# Substitutions in a minibinder against a bacterial acyl-CoA thioesterase

The starting design was a 65-residue minibinder that sat against a bacterial acyl-CoA thioesterase, using mainly one strand and one helix. All structures and outcomes here were computed rather than measured, so each binding effect is a prediction.

Target sequence: METQPVRVDDIDDLGHVNTVVYLRWVQDVAAAHWESATSPAERADIGWVVLRQEIDYKHPARPGDDVIGRTWVGRPSAATFERHTEILRARDQRVLARARSLWCPVHPGTGRLRRIDSTLHDRFYAH

Starting design: HPEIIYETETLKIERMEDGSIEVNYYRKEKNGKLIPVVILILRNIYKSDKDIIKIVKEDLKILLQ

In silico complex, binder last:
């Protein structure tokens, strides 16, 4: 998702990228970040459920635009991960959308809440 | 005052005073109890109520898969 062309079939009546595509980009960037910093064993051991998703649409994307996803994790919490994401236009890095996501870790098999080791969280949190 | 633009037993979509869209989605248990699943907030979205309802339903599919 770092450099992904905008597909024509995702265009609204105004010639802009449909807003659902922005959420798809946000989700893909989050998944890539999680995968980049974890092992397959860790990923098999931890599931994620989204509790809250906020999206602020700043500027329309258009056919032919390439987009970059930028994401980081906020302050640690025992119960939740707060993730921030920006979707930018690649050619000039203009912010197209900002998102704030609140995730809750769960056991994949049962869906029950679980804890995340603080060293795992520190892997994502930038001081 | 928030304005309800769409409401079912398990989904409520409101336009807030600042123009943002607030979505509350629930799952209904067999005993009739409603369990909160996700809150979705859309800011700076300038679409008709009809289009917003469509967008929200598609966004929920992504969030809940």
């Amino acid at each position: 998702m770092e450099t992904q062309p905008v597909r024509v079939d995702d265009i609204d009546d105004l010639g802009h990228v449909n807003t659902v595509v922005y959420l798809r980009w946000v989700q893909d960037v989050a998944a890539a970040h999680w995968e980049s910093a974890t092992s397959p064993a860790e990923r098999a051991d931890i599931g994620w459920v989204v509790l809250r998703q906020e999206i602020d649409y700043k500027h329309p994307a258009r056919p032919g635009d390439d987009v970059i996803g930028r994401t980081w994790v906020g302050r640690p919490s025992a119960a939740t991960f707060e993730r921030h994401t920006e979707i930018l236009r690649a050619r000039d890095q203009r912010v197209l959308a900002r998102a704030r996501s609140l995730w809750c870790p769960v056991h994949p098999g049962t869906g029950r809440l679980r804890r995340i080791d603080s060293t795992l969280h520190d892997r994502f949190y930038a001081h | 005052h928030p304005e309800i633009i769409y409401e079912t037993e398990t989904l409520k979509i409101e336009r807030m005073e600042d123009g943002s869209i607030e979505v509350n989605y629930y799952r209904k248990e067999k005993n009739g109890k409603l369990i909160p699943v996700v809150i979705l907030i859309l800011r700076n979205i300038y679409k008709s109520d009809k289009d917003i309802i469509k967008i929200v339903k598609e966004d929920l599919k992504i969030l809940l898969q």

The binder's fourth strand paired with a target strand, with binder I39, I41 and R43 making backbone hydrogen bonds to target L51, Q53, I55 and Y57. The binder's helix rested on a patch around target V20 and L23, and binder K47 formed a salt bridge with target D12. Each new design was made from, and compared with, the best so far, called the template.

## L to K at position 63

With L to K at position 63, predicted affinity fell. The leucine, in the binder's helix, had packed against target L23, V50 and Q53, whereas the lysine design could not be placed with confidence. A charge probably suited this largely nonpolar patch poorly.

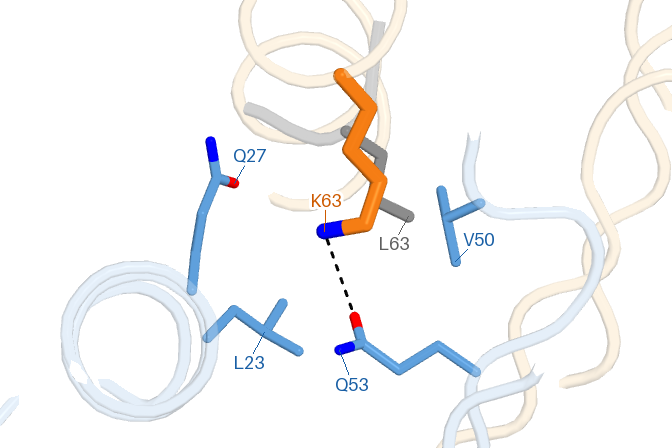
L to K at position 63, with the old side chain gray, the new one orange, and target L23, Q27, V50 and Q53 blue. The close-ups each come from a single predicted structure, whose polar contacts are dashed; the text follows the consensus of the predictions, so the two can differ.

## I to F at position 39 and R to K at position 43

Together, I to F at position 39 and R to K at position 43 were predicted to strongly disfavor complex formation. In the binder's strand, I39 had lain against target R52, and R43 had formed a salt bridge with target E54. No reliable pose emerged, and the two effects could not be separated.

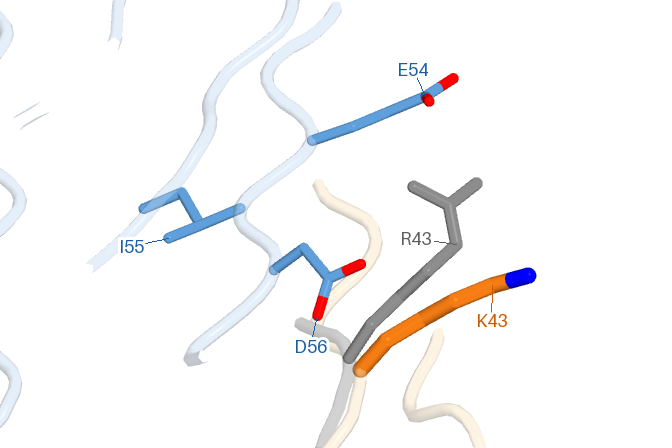
R to K at position 43, overlaid on the earlier pose, with target E54, I55 and D56.

## I to V at position 45

Against the target, the design with I to V at position 45 was predicted to perform better than the template. Both side chains touched target Y57 from the loop after the binder's strand, so the contacts did not explain the gain. This design became the template.

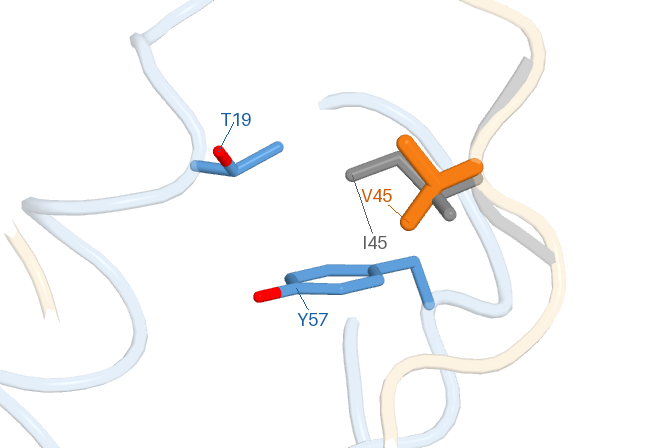
I to V at position 45, with target T19 and Y57.

## I to F at position 39

Alone, I to F at position 39 seemed to hurt modeled binding severely. The isoleucine had paired with the backbone of target L51 and Q53 and leaned on R52; phenylalanine left no dependable pose. A bulky ring probably fitted here less well than a β-branched side chain, which favors strand geometry.

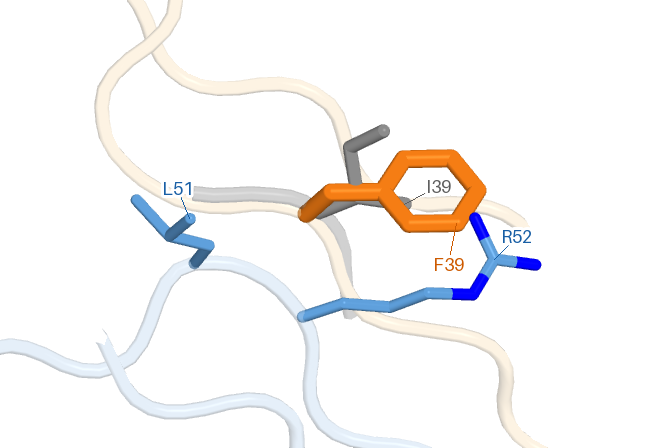
I to F at position 39, overlaid on the earlier pose, with target L51 and R52.

## L to D at position 40

What L to D at position 40 did to predicted binding was reduce it greatly. The leucine had rested against target Q53, and the new design's placement was uncertain. Aspartate is a poor strand former and costly to bury, and either property may have mattered.

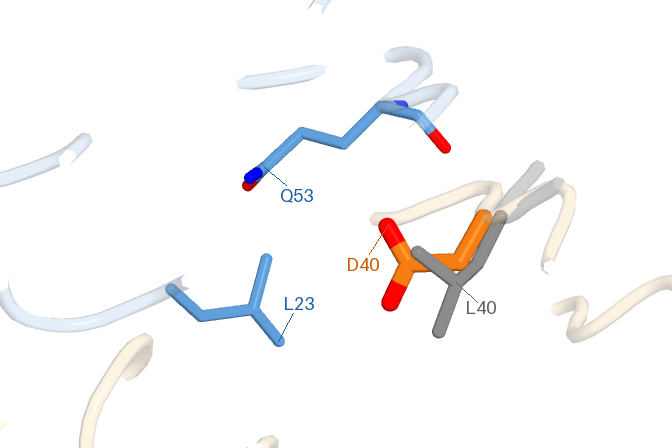
L to D at position 40, with target L23 and Q53.

## D to W at position 59

For D to W at position 59, the prediction was reduced binding. From the helix, aspartate had touched only target L23, while tryptophan reached target V20, L23, Q53 and I55. Binder N44 also gained a hydrogen bond to the backbone of target Y57, and binder I55 met target T19. These added contacts did not explain the decline.

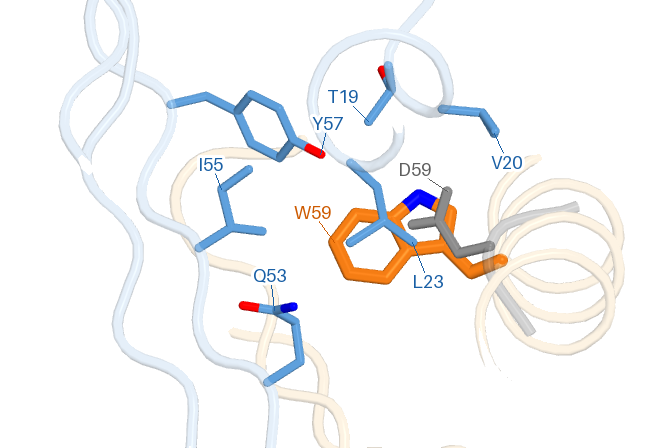
D to W at position 59, with target V20, L23, Q53 and I55 among the residues shown.

## V to S at position 38 and R to M at position 43

When the binder carried V to S at position 38 and R to M at position 43, its expected affinity fell sharply, and no trustworthy pose was found. The valine had packed against target V50 and L51. Serine offered less nonpolar surface, and methionine could not form the salt bridge to target E54, so either might have been responsible.

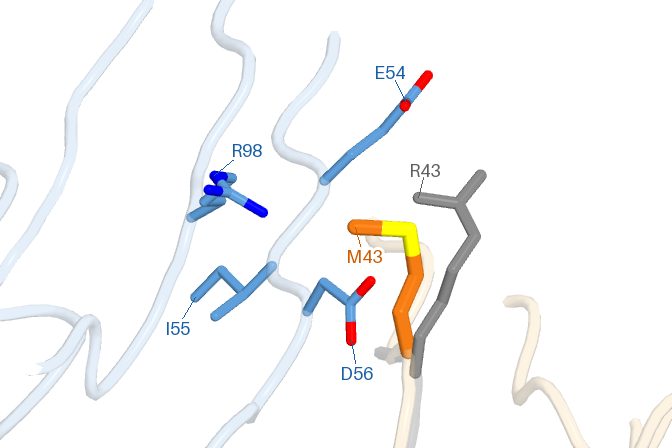
R to M at position 43, overlaid on the earlier pose, with target E54, I55, D56 and R98.

## I to T at position 39

Substituting I to T at position 39 likely favored complex formation, according to the prediction. Threonine kept the backbone bonds to target L51 and Q53 and the contact with R52, which binder I41 now also touched. Still β-branched but smaller and polar, it may have been a better neighbor for that arginine. T39 joined V45 in the template.

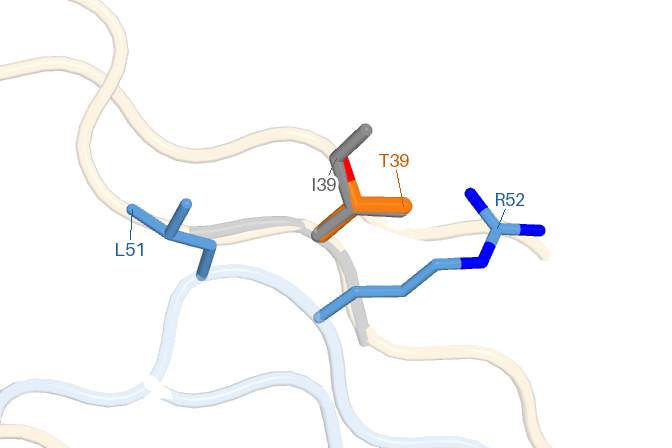
I to T at position 39, with target L51 and R52.

## V to S at position 38 and R to K at position 43

The design with V to S at position 38 and R to K at position 43 performed far worse than the template in the modeling. Its pose was unresolved, although lysine preserved a positive charge for target E54. Lost packing against target V50 and L51 was a plausible cause, but the serine was never tested alone.

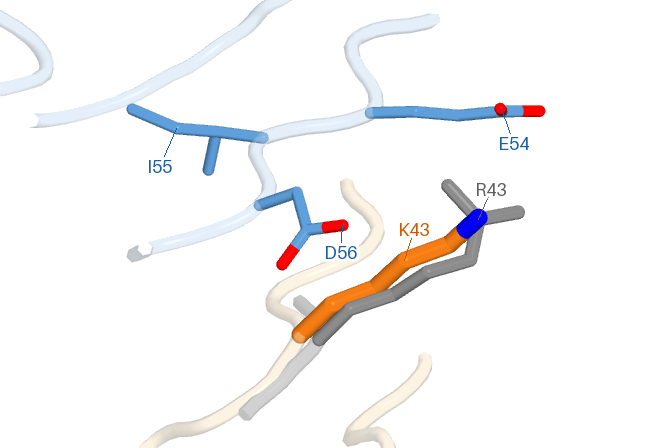
R to K at position 43, with target E54, I55 and D56.

## I to T at position 41 and D to M at position 59

Combining I to T at position 41 with D to M at position 59 seemed to help predicted binding. Threonine kept the strand pairing and hydrogen-bonded to target R52. Methionine, flexible and nonpolar, spread across target T19, V20 and L23, where aspartate had met only L23. Binder L42 gained contact with target I55, and binder N44 with target Y57, while binder I62 lost target V20. Neither substitution could be credited alone, and both entered the template.

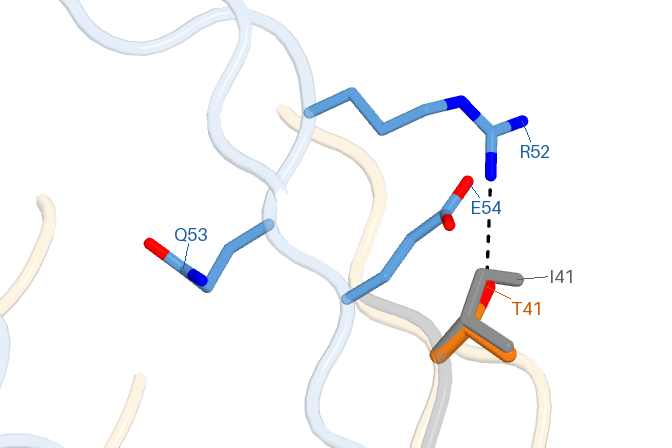
I to T at position 41, with target R52, Q53 and E54.

## T to V at position 41

What T to V at position 41 did to computed binding was essentially nothing. Valine kept the backbone bonds to target Q53 and I55 but lost the hydrogen bond to R52, and binder L42 lost contact with target I55. The hydroxyl therefore appeared dispensable, though the template retained T41.

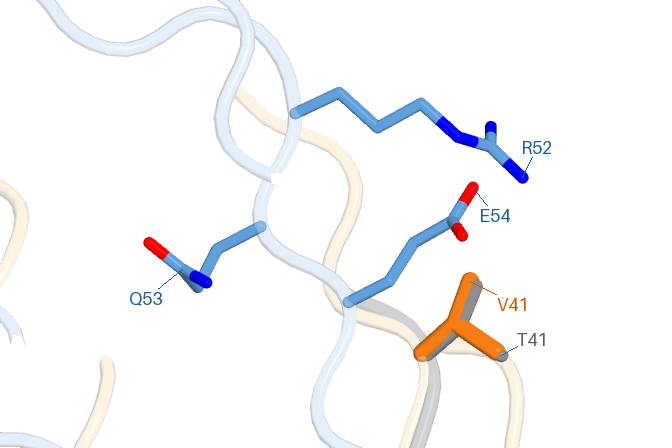
T to V at position 41, with target R52, Q53 and E54.

## L to K at position 63 in the later template

On this template, the prediction for L to K at position 63 was greatly reduced binding. Packing against target L23 and Q53 gave way to a backbone hydrogen bond with target Q27, while binder L64 met target V50. These contacts apparently could not replace the leucine's nonpolar fit.

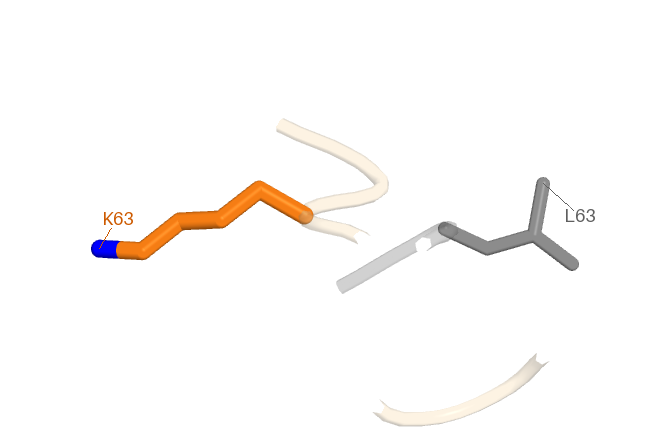
L to K at position 63, with the old binder overlaid on the new pose.

## R to T at position 43

With R to T at position 43, predicted affinity held steady. Threonine gave up the salt bridge to target E54 but kept the backbone bonds to target I55 and Y57 and the contact with D56. This suggested that the salt bridge was not essential. The template kept R43.

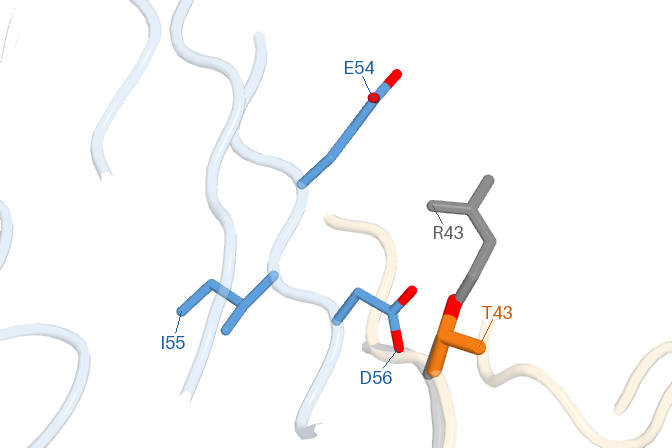
R to T at position 43, with target E54, I55 and D56.

## T to F at position 39 and L to I at position 63

Together, T to F at position 39 and L to I at position 63 were expected to strongly disfavor complex formation. The strand stayed paired, but the hydrogen bonds that the template's T39 and T41 made to target R52 disappeared. Binder I63 kept target L23 and exchanged Q53 for V50. Phenylalanine was the likelier cause, given its earlier effect alone, though isoleucine may have contributed.

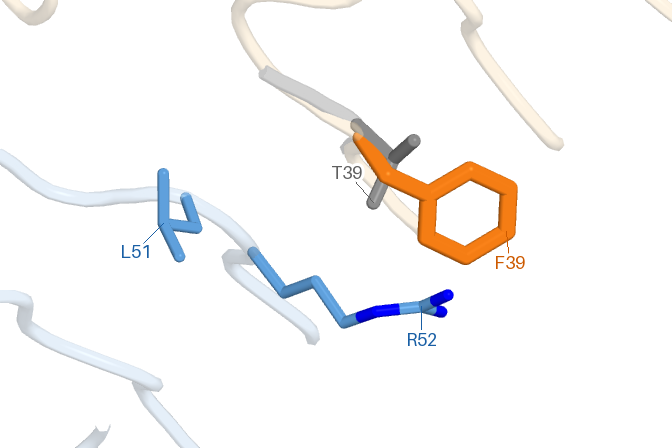
T to F at position 39, with target L51 and R52.

## R to W at position 43

The design with R to W at position 43 was computed to perform worse than the template. Like threonine, tryptophan lost the salt bridge to target E54 and kept the other contacts. The difference therefore probably lay in the ring's bulk rather than the missing charge.

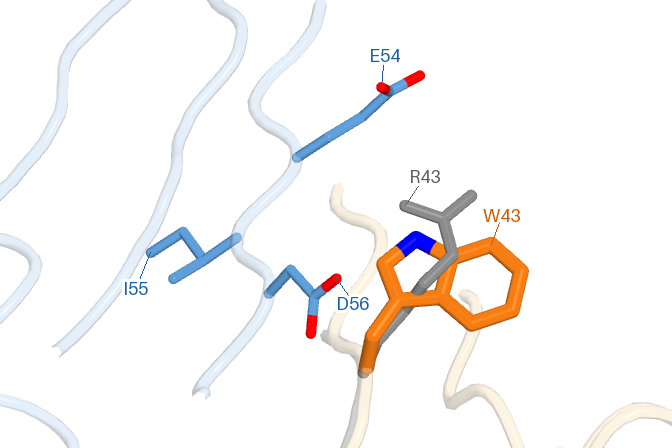
R to W at position 43, with target E54, I55 and D56.

## V to Y at position 38

Substituting V to Y at position 38 seemed to hurt modeled binding badly. Tyrosine touched target V50 but no longer L51, and binder L63 lost target Q53. The larger side chain may have disturbed the seating of both strand and helix.

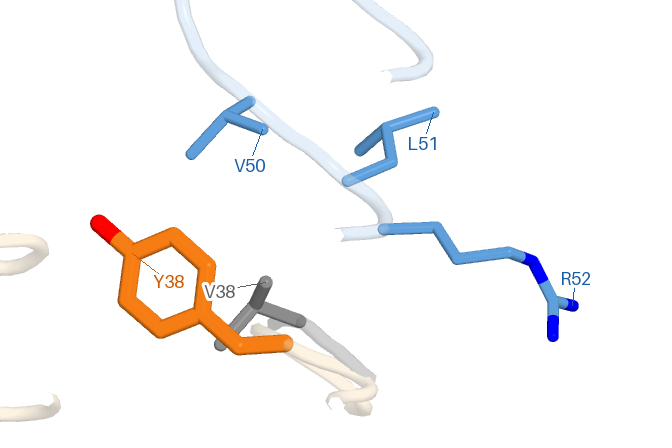
V to Y at position 38, with target V50, L51 and R52.

## L to N at position 40

For L to N at position 40, the prediction was much weaker binding. Leucine had packed against target Q53, whereas asparagine only grazed Q53 and E54. Binder V38 also lost its packing against target L51, as did binder N44 against target Y57. Since neutral asparagine and charged aspartate both fared poorly, this position probably needed nonpolar bulk.

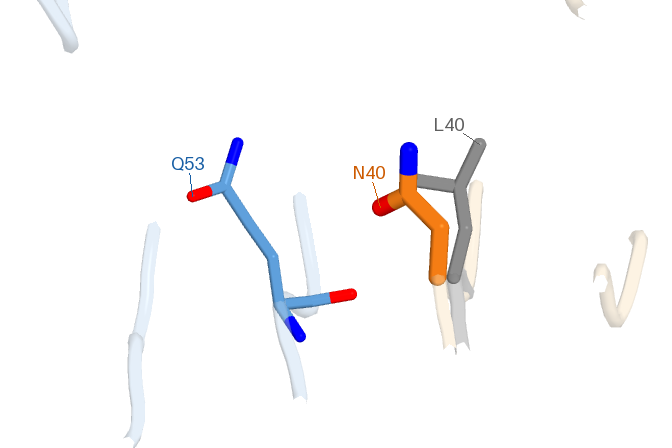
L to N at position 40, with target Q53.

## The final design and what the target favored

The best design carried I to T at positions 39 and 41, I to V at position 45 and D to M at position 59. It was predicted to bind far better than the start, with a confidently modeled interface.

Final design: HPEIIYETETLKIERMEDGSIEVNYYRKEKNGKLIPVVTLTLRNVYKSDKDIIKIVKEMLKILLQ

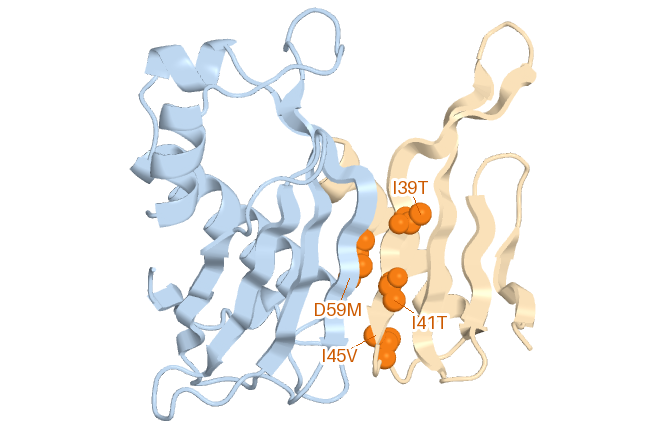
The final complex, with the target pale blue, the binder pale orange and the substituted side chains as orange spheres.

The predictions favored a binder whose positions 38 to 43 ran along target V50 to Y57, held by backbone pairing. Compact β-branched residues suited the positions near target R52: threonine at 39, and threonine or valine at 41. Nonpolar valine at 38 and leucine at 40 were best kept, position 43 accepted arginine or threonine, and valine was preferred to isoleucine at 45. In the binder's helix, the predictions favored nonpolar cover for target T19, V20 and L23, from leucine at 63 and methionine at 59, the latter introduced only alongside T41. They argued against the aromatic rings tried at 38, 39, 43 and 59, aspartate or asparagine at 40, lysine at 63 and, less certainly, serine at 38.